Scientist: The site on our target, the bacterial Holliday junction helicase RuvB, features a phenylalanine that leads into a run of glycines. The binder is a nanobody, and both chains are numbered sequentially as shown.

Target: MDRQILCVLMDKFGGGPVGAASLAVAVGEERQTLEEVHEPYLIQIGFLKRTPQGRVATPHAFKHLGKPLTTGTDQPRLL

Starting nanobody: QVQLVESGGGSVQAGGSLRLSCAASGVISGIFRMGWFRQAPGKQREFVAAINVGDGSTYYADSVKGRFTITRDNAKNTMYLQMDSLKPEDTAVYYCNANKALSNYDIEIYWGQGTQVTVSS

Predicted complex (target, then binder):
Amino acid sequence: MDRQILCVLMDKFGGGPVGAASLAVAVGEERQTLEEVHEPYLIQIGFLKRTPQGRVATPHAFKHLGKPLTTGTDQPRLL
Amino acid sequence: QVQLVESGGGSVQAGGSLRLSCAASGVISGIFRMGWFRQAPGKQREFVAAINVGDGSTYYADSVKGRFTITRDNAKNTMYLQMDSLKPEDTAVYYCNANKALSNYDIEIYWGQGTQVTVSS
């Protein structure tokens, strides 16, 4: 589930921002379960951030998934 | 720090086309994603399209796929949204946004003031 949430955020919304309700619908999960069960872990490991405008994938999440940010020189890292 | 200015909004008949522009200025280093959202009266703001700066990958809401095309001119730091086959339900204020990386774990999100698009039947 947690990896699926990150993949949906990236593949449907390009990393956000996206509201909790919209993300929950896209994943097929209840908003409360998303917010209370899954998001805390994703935030703890540094892949997700809550902002006033919604949820966003961090640059760390982009690197983990092998997606370049602004240069072609960054490479995925084993951390 | 980053200013976003939208332009190109207006009124068109259903089936028509408009092209929106979003020019980014200021401290634009670190912007890695730009996108468009829209908000119709009485509705929540919804995702429309996005483009990732690093690889040029594009993303579209299902409601606009095949009709809207997002592009970016890196030299001008300007993003465009080509809107074809417009429908009355596309009527909304369109906002551009930009995600800027501050670190691996920290970002800033910038928003424009919005531009009105009105599609008459």
């Amino acid at each position: 589930m947690d990896r699926q949430i990150l993949c949906v955020l990236m593949d449907k919304f390009g990393g956000g921002p996206v509201g909790a309700a919209s993300l929950a619908v896209a994943v097929g999960e209840e908003r409360q379960t998303l917010e209370e069960v899954h998001e805390p872990y994703l935030i703890q490991i540094g892949f997700l951030k809550r902002t006033p405008q919604g949820r966003v994938a961090t640059p760390h999440a982009f690197k983990h998934l092998g997606k370049p940010l602004t240069t072609g020189t960054d490479q995925p890292r084993l951390l | 720090q980053v200013q976003l200015v939208e332009s190109g909004g207006g009124s068109v008949q259903a089936g028509g086309s408009l092209r929106l522009s979003c020019a980014a200025s200021g401290v634009i280093s670190g912007i890695f994603r730009m996108g468009w959202f829209r908000q119709a009266p009485g509705k929540q703001r919804e995702f429309v399209a996005a483009i990732n700066v690093g690889d040029g990958s594009t993303y579209y809401a299902d409601s606009v796929k095949g009709r809207f095309t997002i592009t970016r001119d890196n030299a001008k730091n300007t993003m465009y949204l080509q809107m074809d086959s417009l429908k009355p339900e596309d009527t909304a204020v369109y906002y551009c946004n930009a995600n800027k990386a501050l670190s691996n774990y920290d970002i800033e999100i910038y928003w424009g003031q919005g531009t009105q698009v009105t599609v008459s039947s």

Colleague: None of these binders has been made or tested, so every structure and outcome is a prediction. Each round compares a replacement in the binder with the reference, the best design so far.

Scientist: Is the starting design a worse binder after G54A, in CDR2?

Colleague: No, it is predicted to bind about the same. Glycine's backbone hydrogen bond to target L69 gives way to alanine packing on target P68 and L69. Binder N52 gains a bond to P68's backbone, while binder R33 stops packing on target G14. The changes seem to cancel, and the reference stays.

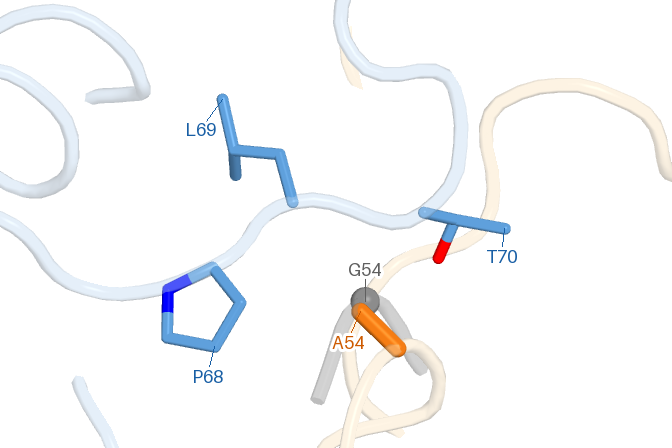
G54A beside target P68, L69 and T70, with the old side chain gray, the new one orange and target residues blue. Throughout, dashed lines are the polar contacts of just the one model drawn; only those that persist from model to model count as bonds in the text.

Scientist: How would you rate D106Y, in CDR3?

Colleague: Very harmful, by prediction. The aspartate forms a salt bridge with target K49, and with uncharged tyrosine no reliable binding arrangement emerges. That charge pair may anchor the loop.

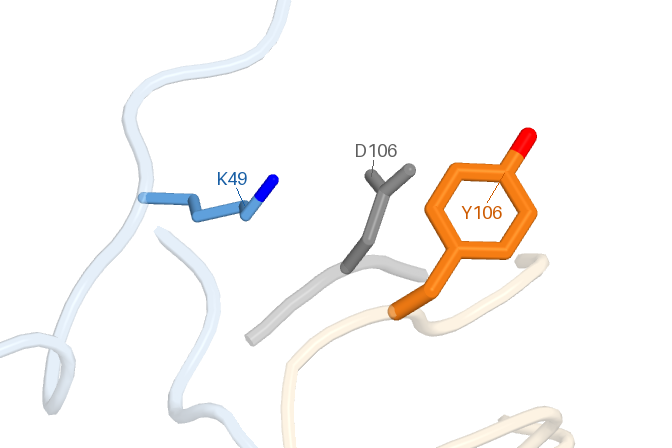
D106Y with target K49.

Scientist: Does binding go down after R33D, in CDR1?

Colleague: Yes, predicted binding drops steeply. Arginine hydrogen-bonds to the backbone of target F13, G14 and G16, and packs on those glycines. The aspartate variant cannot be placed with confidence. A carboxylate is probably a poor partner for exposed backbone carbonyls.

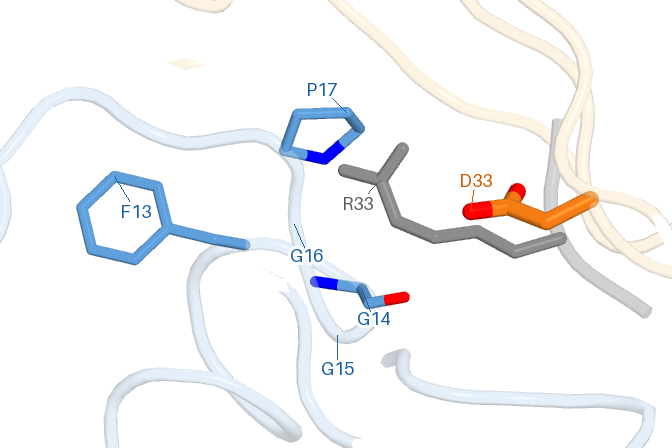
R33D with the target stretch from F13 to P17.

Scientist: Imagine only V53Q, in CDR2. How would affinity compare?

Colleague: Predicted affinity is comparable. Valine grazes target L69, and the longer glutamine also brushes T70 and T71, apparently too lightly to matter.

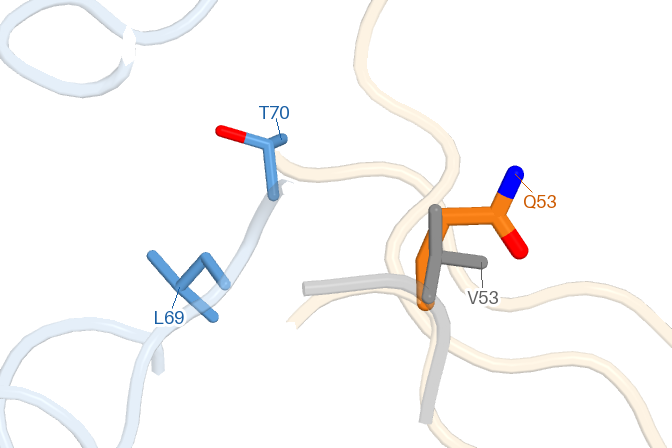
V53Q near target L69 and T70.

Scientist: Does A101S, in CDR3, bind more tightly or more loosely?

Colleague: More loosely, the prediction says. Both residues just skim target P59, though the variant loses the backbone bond between binder G54 and target L69. A hydroxyl may be unwelcome beside the nonpolar proline, but the contacts don't settle it.

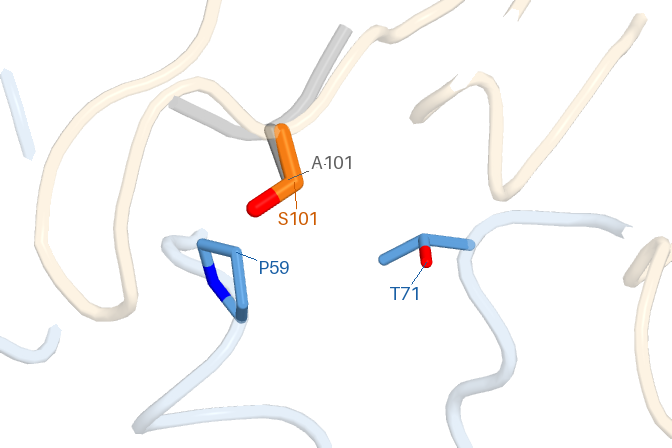
A101S with target P59 and T71.

Scientist: Is it a worse binder after G54F?

Colleague: Yes, it is predicted to bind worse. Phenylalanine packs against target L69 and T70 in place of glycine's backbone bond. Alanine gives up that bond harmlessly, so the ring's bulk may be the difficulty.

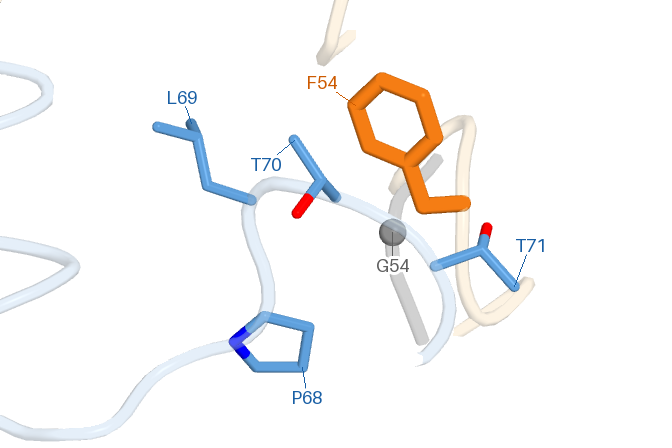
G54F beside target P68, L69, T70 and T71.

Scientist: Your rating for N99S, in CDR3?

Colleague: Harmful, by prediction. Asparagine hydrogen-bonds to the backbone of target G16, whereas serine, probably too short, makes no lasting contact. Binder R33 also loses its bond to target F13 and its packing on G16, and binder G54 its bond to target L69.

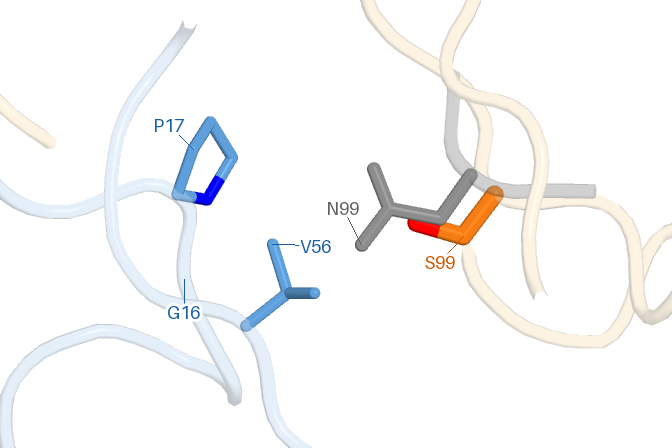
N99S with target G16, P17 and V56.

Scientist: Does binding fall with I31P, in CDR1?

Colleague: No, predicted binding stays level. Isoleucine has no steady partner, while proline rests on target L69 and T70. Binder F47 gains packing on target K12 and G14, and binder N52 bonds to target P68. But binder R33 loosens its hold on target F13 and G16, and binder Y59 leaves target D11, which may offset the gains.

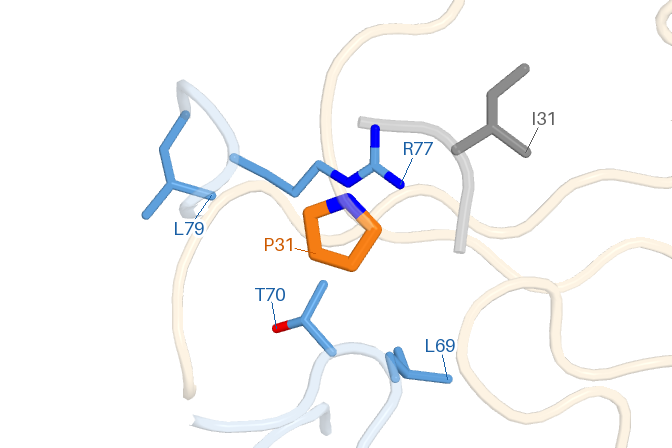
I31P with target L69, T70, R77 and L79, the old binder laid onto the new pose.

Scientist: How would affinity compare with only S103V, in CDR3?

Colleague: It is expected to be lower. Serine hardly meets target P59, yet valine leaves the docking uncertain. So light a contact doesn't explain that; perhaps the branched side chain disturbs the loop's shape.

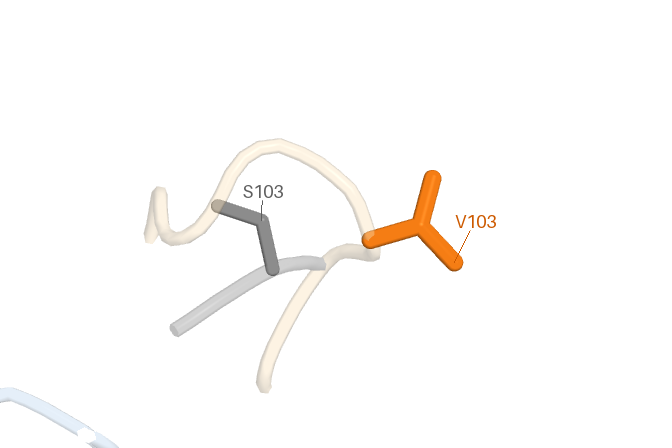
S103V laid onto the earlier design's pose, with no target residue close enough to draw.

Scientist: Tighter or looser with G30A, in CDR1?

Colleague: Neither; it is predicted to bind about as well. Glycine and alanine alike make no sustained contact with the target.

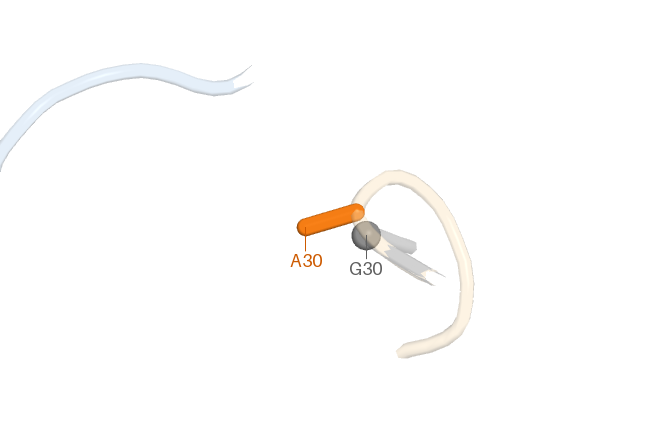
G30A, with no target residue close enough to draw.

Scientist: Is it a worse binder after G30I?

Colleague: No, about the same in the prediction. Even this larger hydrophobic side chain finds no partner, so the position seems to lie outside the interface. The starting design is still the reference.

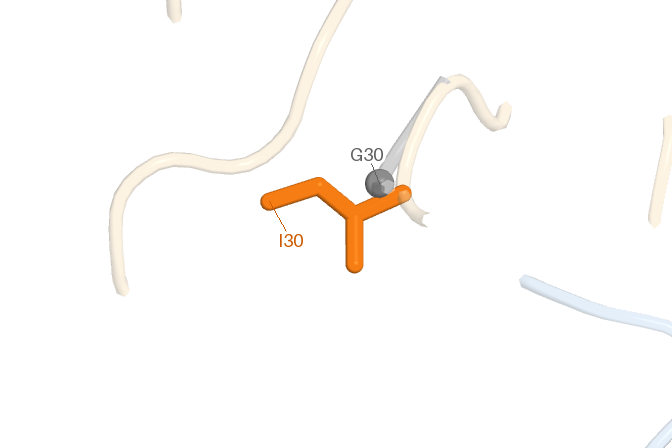
G30I, with no target residue near enough to show.

Scientist: How do you rate N52A, in CDR2?

Colleague: Beneficial, by prediction, and it becomes the reference. Asparagine only brushes target G14 and F62, and alanine only F62. The gains lie nearby: binder D55 forms a salt bridge with target K67, binder S57 hydrogen-bonds to that lysine, and binder F32 packs on target P59. The smaller side chain may let the loop resettle, although binder G54 loses its bond to target L69.

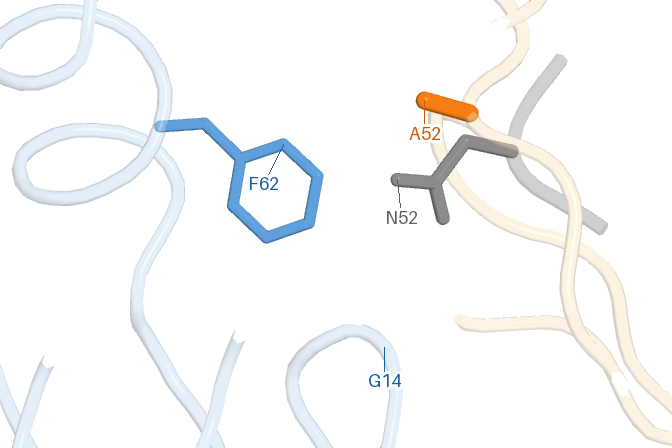
N52A with target G14 and F62.

Scientist: Does binding go down on adding I107L, in CDR3?

Colleague: No, predicted binding goes up, so the reference now carries N52A+I107L. Isoleucine packs on target V56 and P59, and leucine only on V56. Leucine's shape may fit more comfortably, but the contacts alone don't account for the gain.

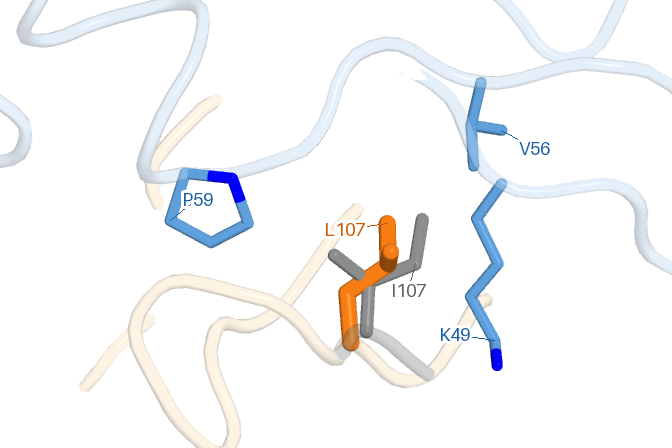
I107L with target K49, V56 and P59.

Scientist: Imagine that reference with F32V, in CDR1. What happens to affinity?

Colleague: Predicted affinity is far lower. The phenylalanine spans target P59, F62 and L69, while valine reaches only L69. Binder Y59 also loses target M10 and K67, and binder A101 loses target P59. Binder L107 picks up P59 and a backbone bond to target K49, but that seems a poor substitute for a ring filling this hydrophobic patch.

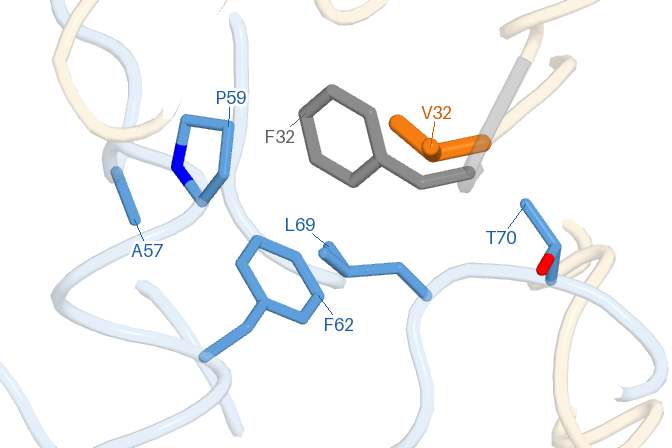
F32V with target A57, P59, F62, L69 and T70.

Scientist: Does R33N bind more tightly or more loosely?

Colleague: More tightly, as modelled, and it joins the reference. Arginine here bonds to the backbone of target F13, G14 and G16 and packs on F62. Asparagine keeps only the G14 bond and the F62 packing, while binder A50 now settles on G14. A compact amide may allow a snugger fit while still donating a hydrogen bond, which aspartate's side chain cannot.

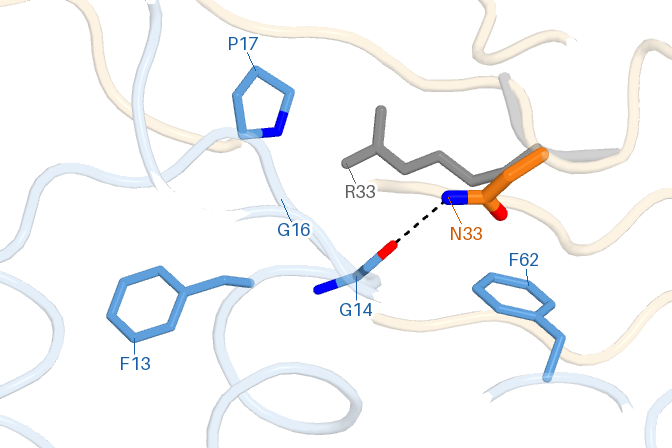
R33N with target F13, G14, G16, P17 and F62.

Scientist: Is it a worse binder after N104P, in CDR3?

Colleague: Yes, predicted binding is worse. Proline keeps the backbone bond with target H60 but lacks the amide that bonds to target K63. Binder F32, D55 and S57 also lose their contacts with target L69, P68 and K67, respectively. New packing by binder A52, L107 and I109 apparently cannot compensate.

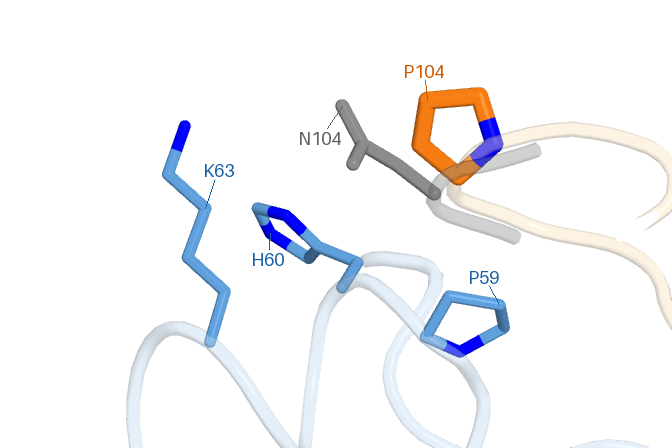
N104P with target P59, H60 and K63.

Scientist: And your rating for N33T?

Colleague: Very harmful, by prediction. Asparagine's contacts with target G14 and F62 vanish, and threonine lands on target P68 as the binder shifts. Binder F32 comes off target L69, binder A50 off G14, and binder D55 off P68. Threonine can donate a hydrogen bond, but may be too short and branched to reach where asparagine and arginine do.

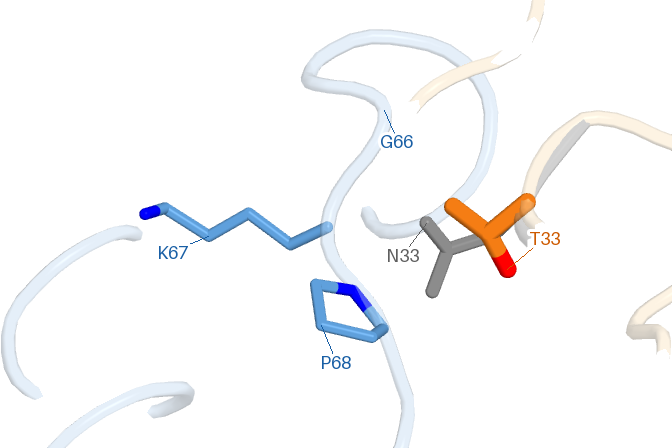
N33T with target G66, K67 and P68, the old binder laid onto the new pose.

Scientist: Does binding go down with G54S?

Colleague: Yes, sharply in the prediction. Glycine now lies lightly against the target from P68 to T71, whereas serine holds no contact and the binder moves. Binder F32, D55 and S57 lose target L69, P68 and K67, respectively. Alanine is tolerated in the starting design, so either the hydroxyl is unsuitable or the resettled loop now needs glycine.

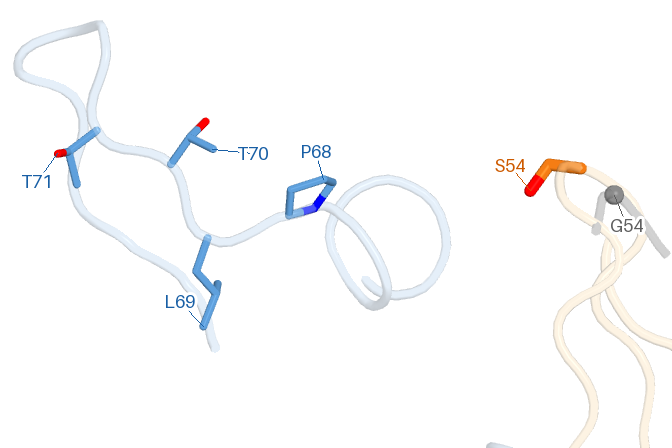
G54S with target P68, L69, T70 and T71.

Scientist: How would affinity compare with only D106I?

Colleague: It is predicted to be far lower. Isoleucine cannot make the salt bridge to target K49, and no trustworthy complex results. With tyrosine behaving likewise, the missing charge is the likely cause.

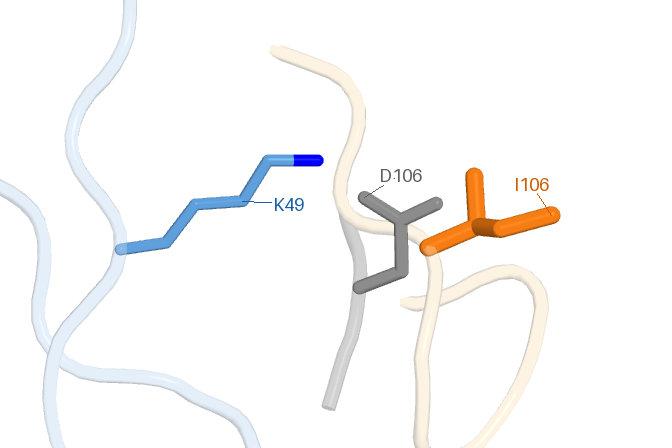
D106I laid onto the earlier design's pose, with target K49.

Scientist: Which design comes out best overall?

Colleague: The one with R33N+N52A+I107L, which has a confidently modelled interface and is predicted to bind far better than the start.

Its sequence: QVQLVESGGGSVQAGGSLRLSCAASGVISGIFNMGWFRQAPGKQREFVAAIAVGDGSTYYADSVKGRFTITRDNAKNTMYLQMDSLKPEDTAVYYCNANKALSNYDLEIYWGQGTQVTVSS

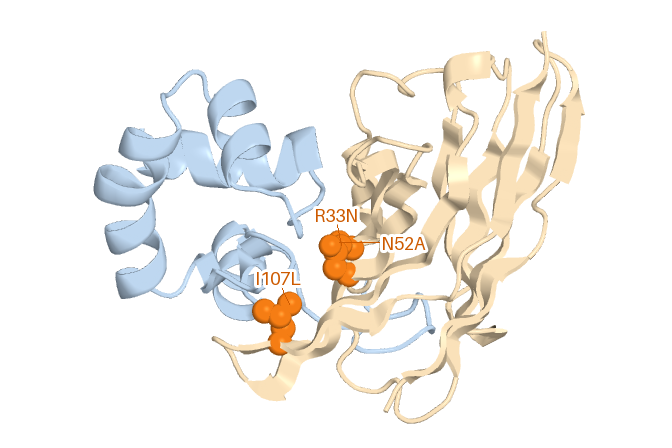
The final complex, with the target pale blue, the binder pale orange and the side chains that differ from the start as orange spheres.

Scientist: What does this target want from a binder?

Colleague: The predictions favor an aromatic ring at binder position 32, against target P59, F62 and L69, and an acid at 106, facing target K49. They favor asparagines at binder positions 33 and 99 for the backbone of the target's glycine loop, and at 104 for target K63. Leucine suits binder position 107, over target V56. Alanine at 52 appears to let binder D55 and S57 engage target K67. Binder F37, I109 and W111 surround target P17, and binder F47 covers target F13, though no round varies them.

The predictions argue against shrinking binder F32, making 106 hydrophobic, or putting aspartate or threonine at 33. They also disfavor serine at 99 or 101, valine at 103, proline at 104, and serine or phenylalanine at 54, where glycine is the safest choice. The replacements tried at binder positions 30, 31 and 53 make little predicted difference.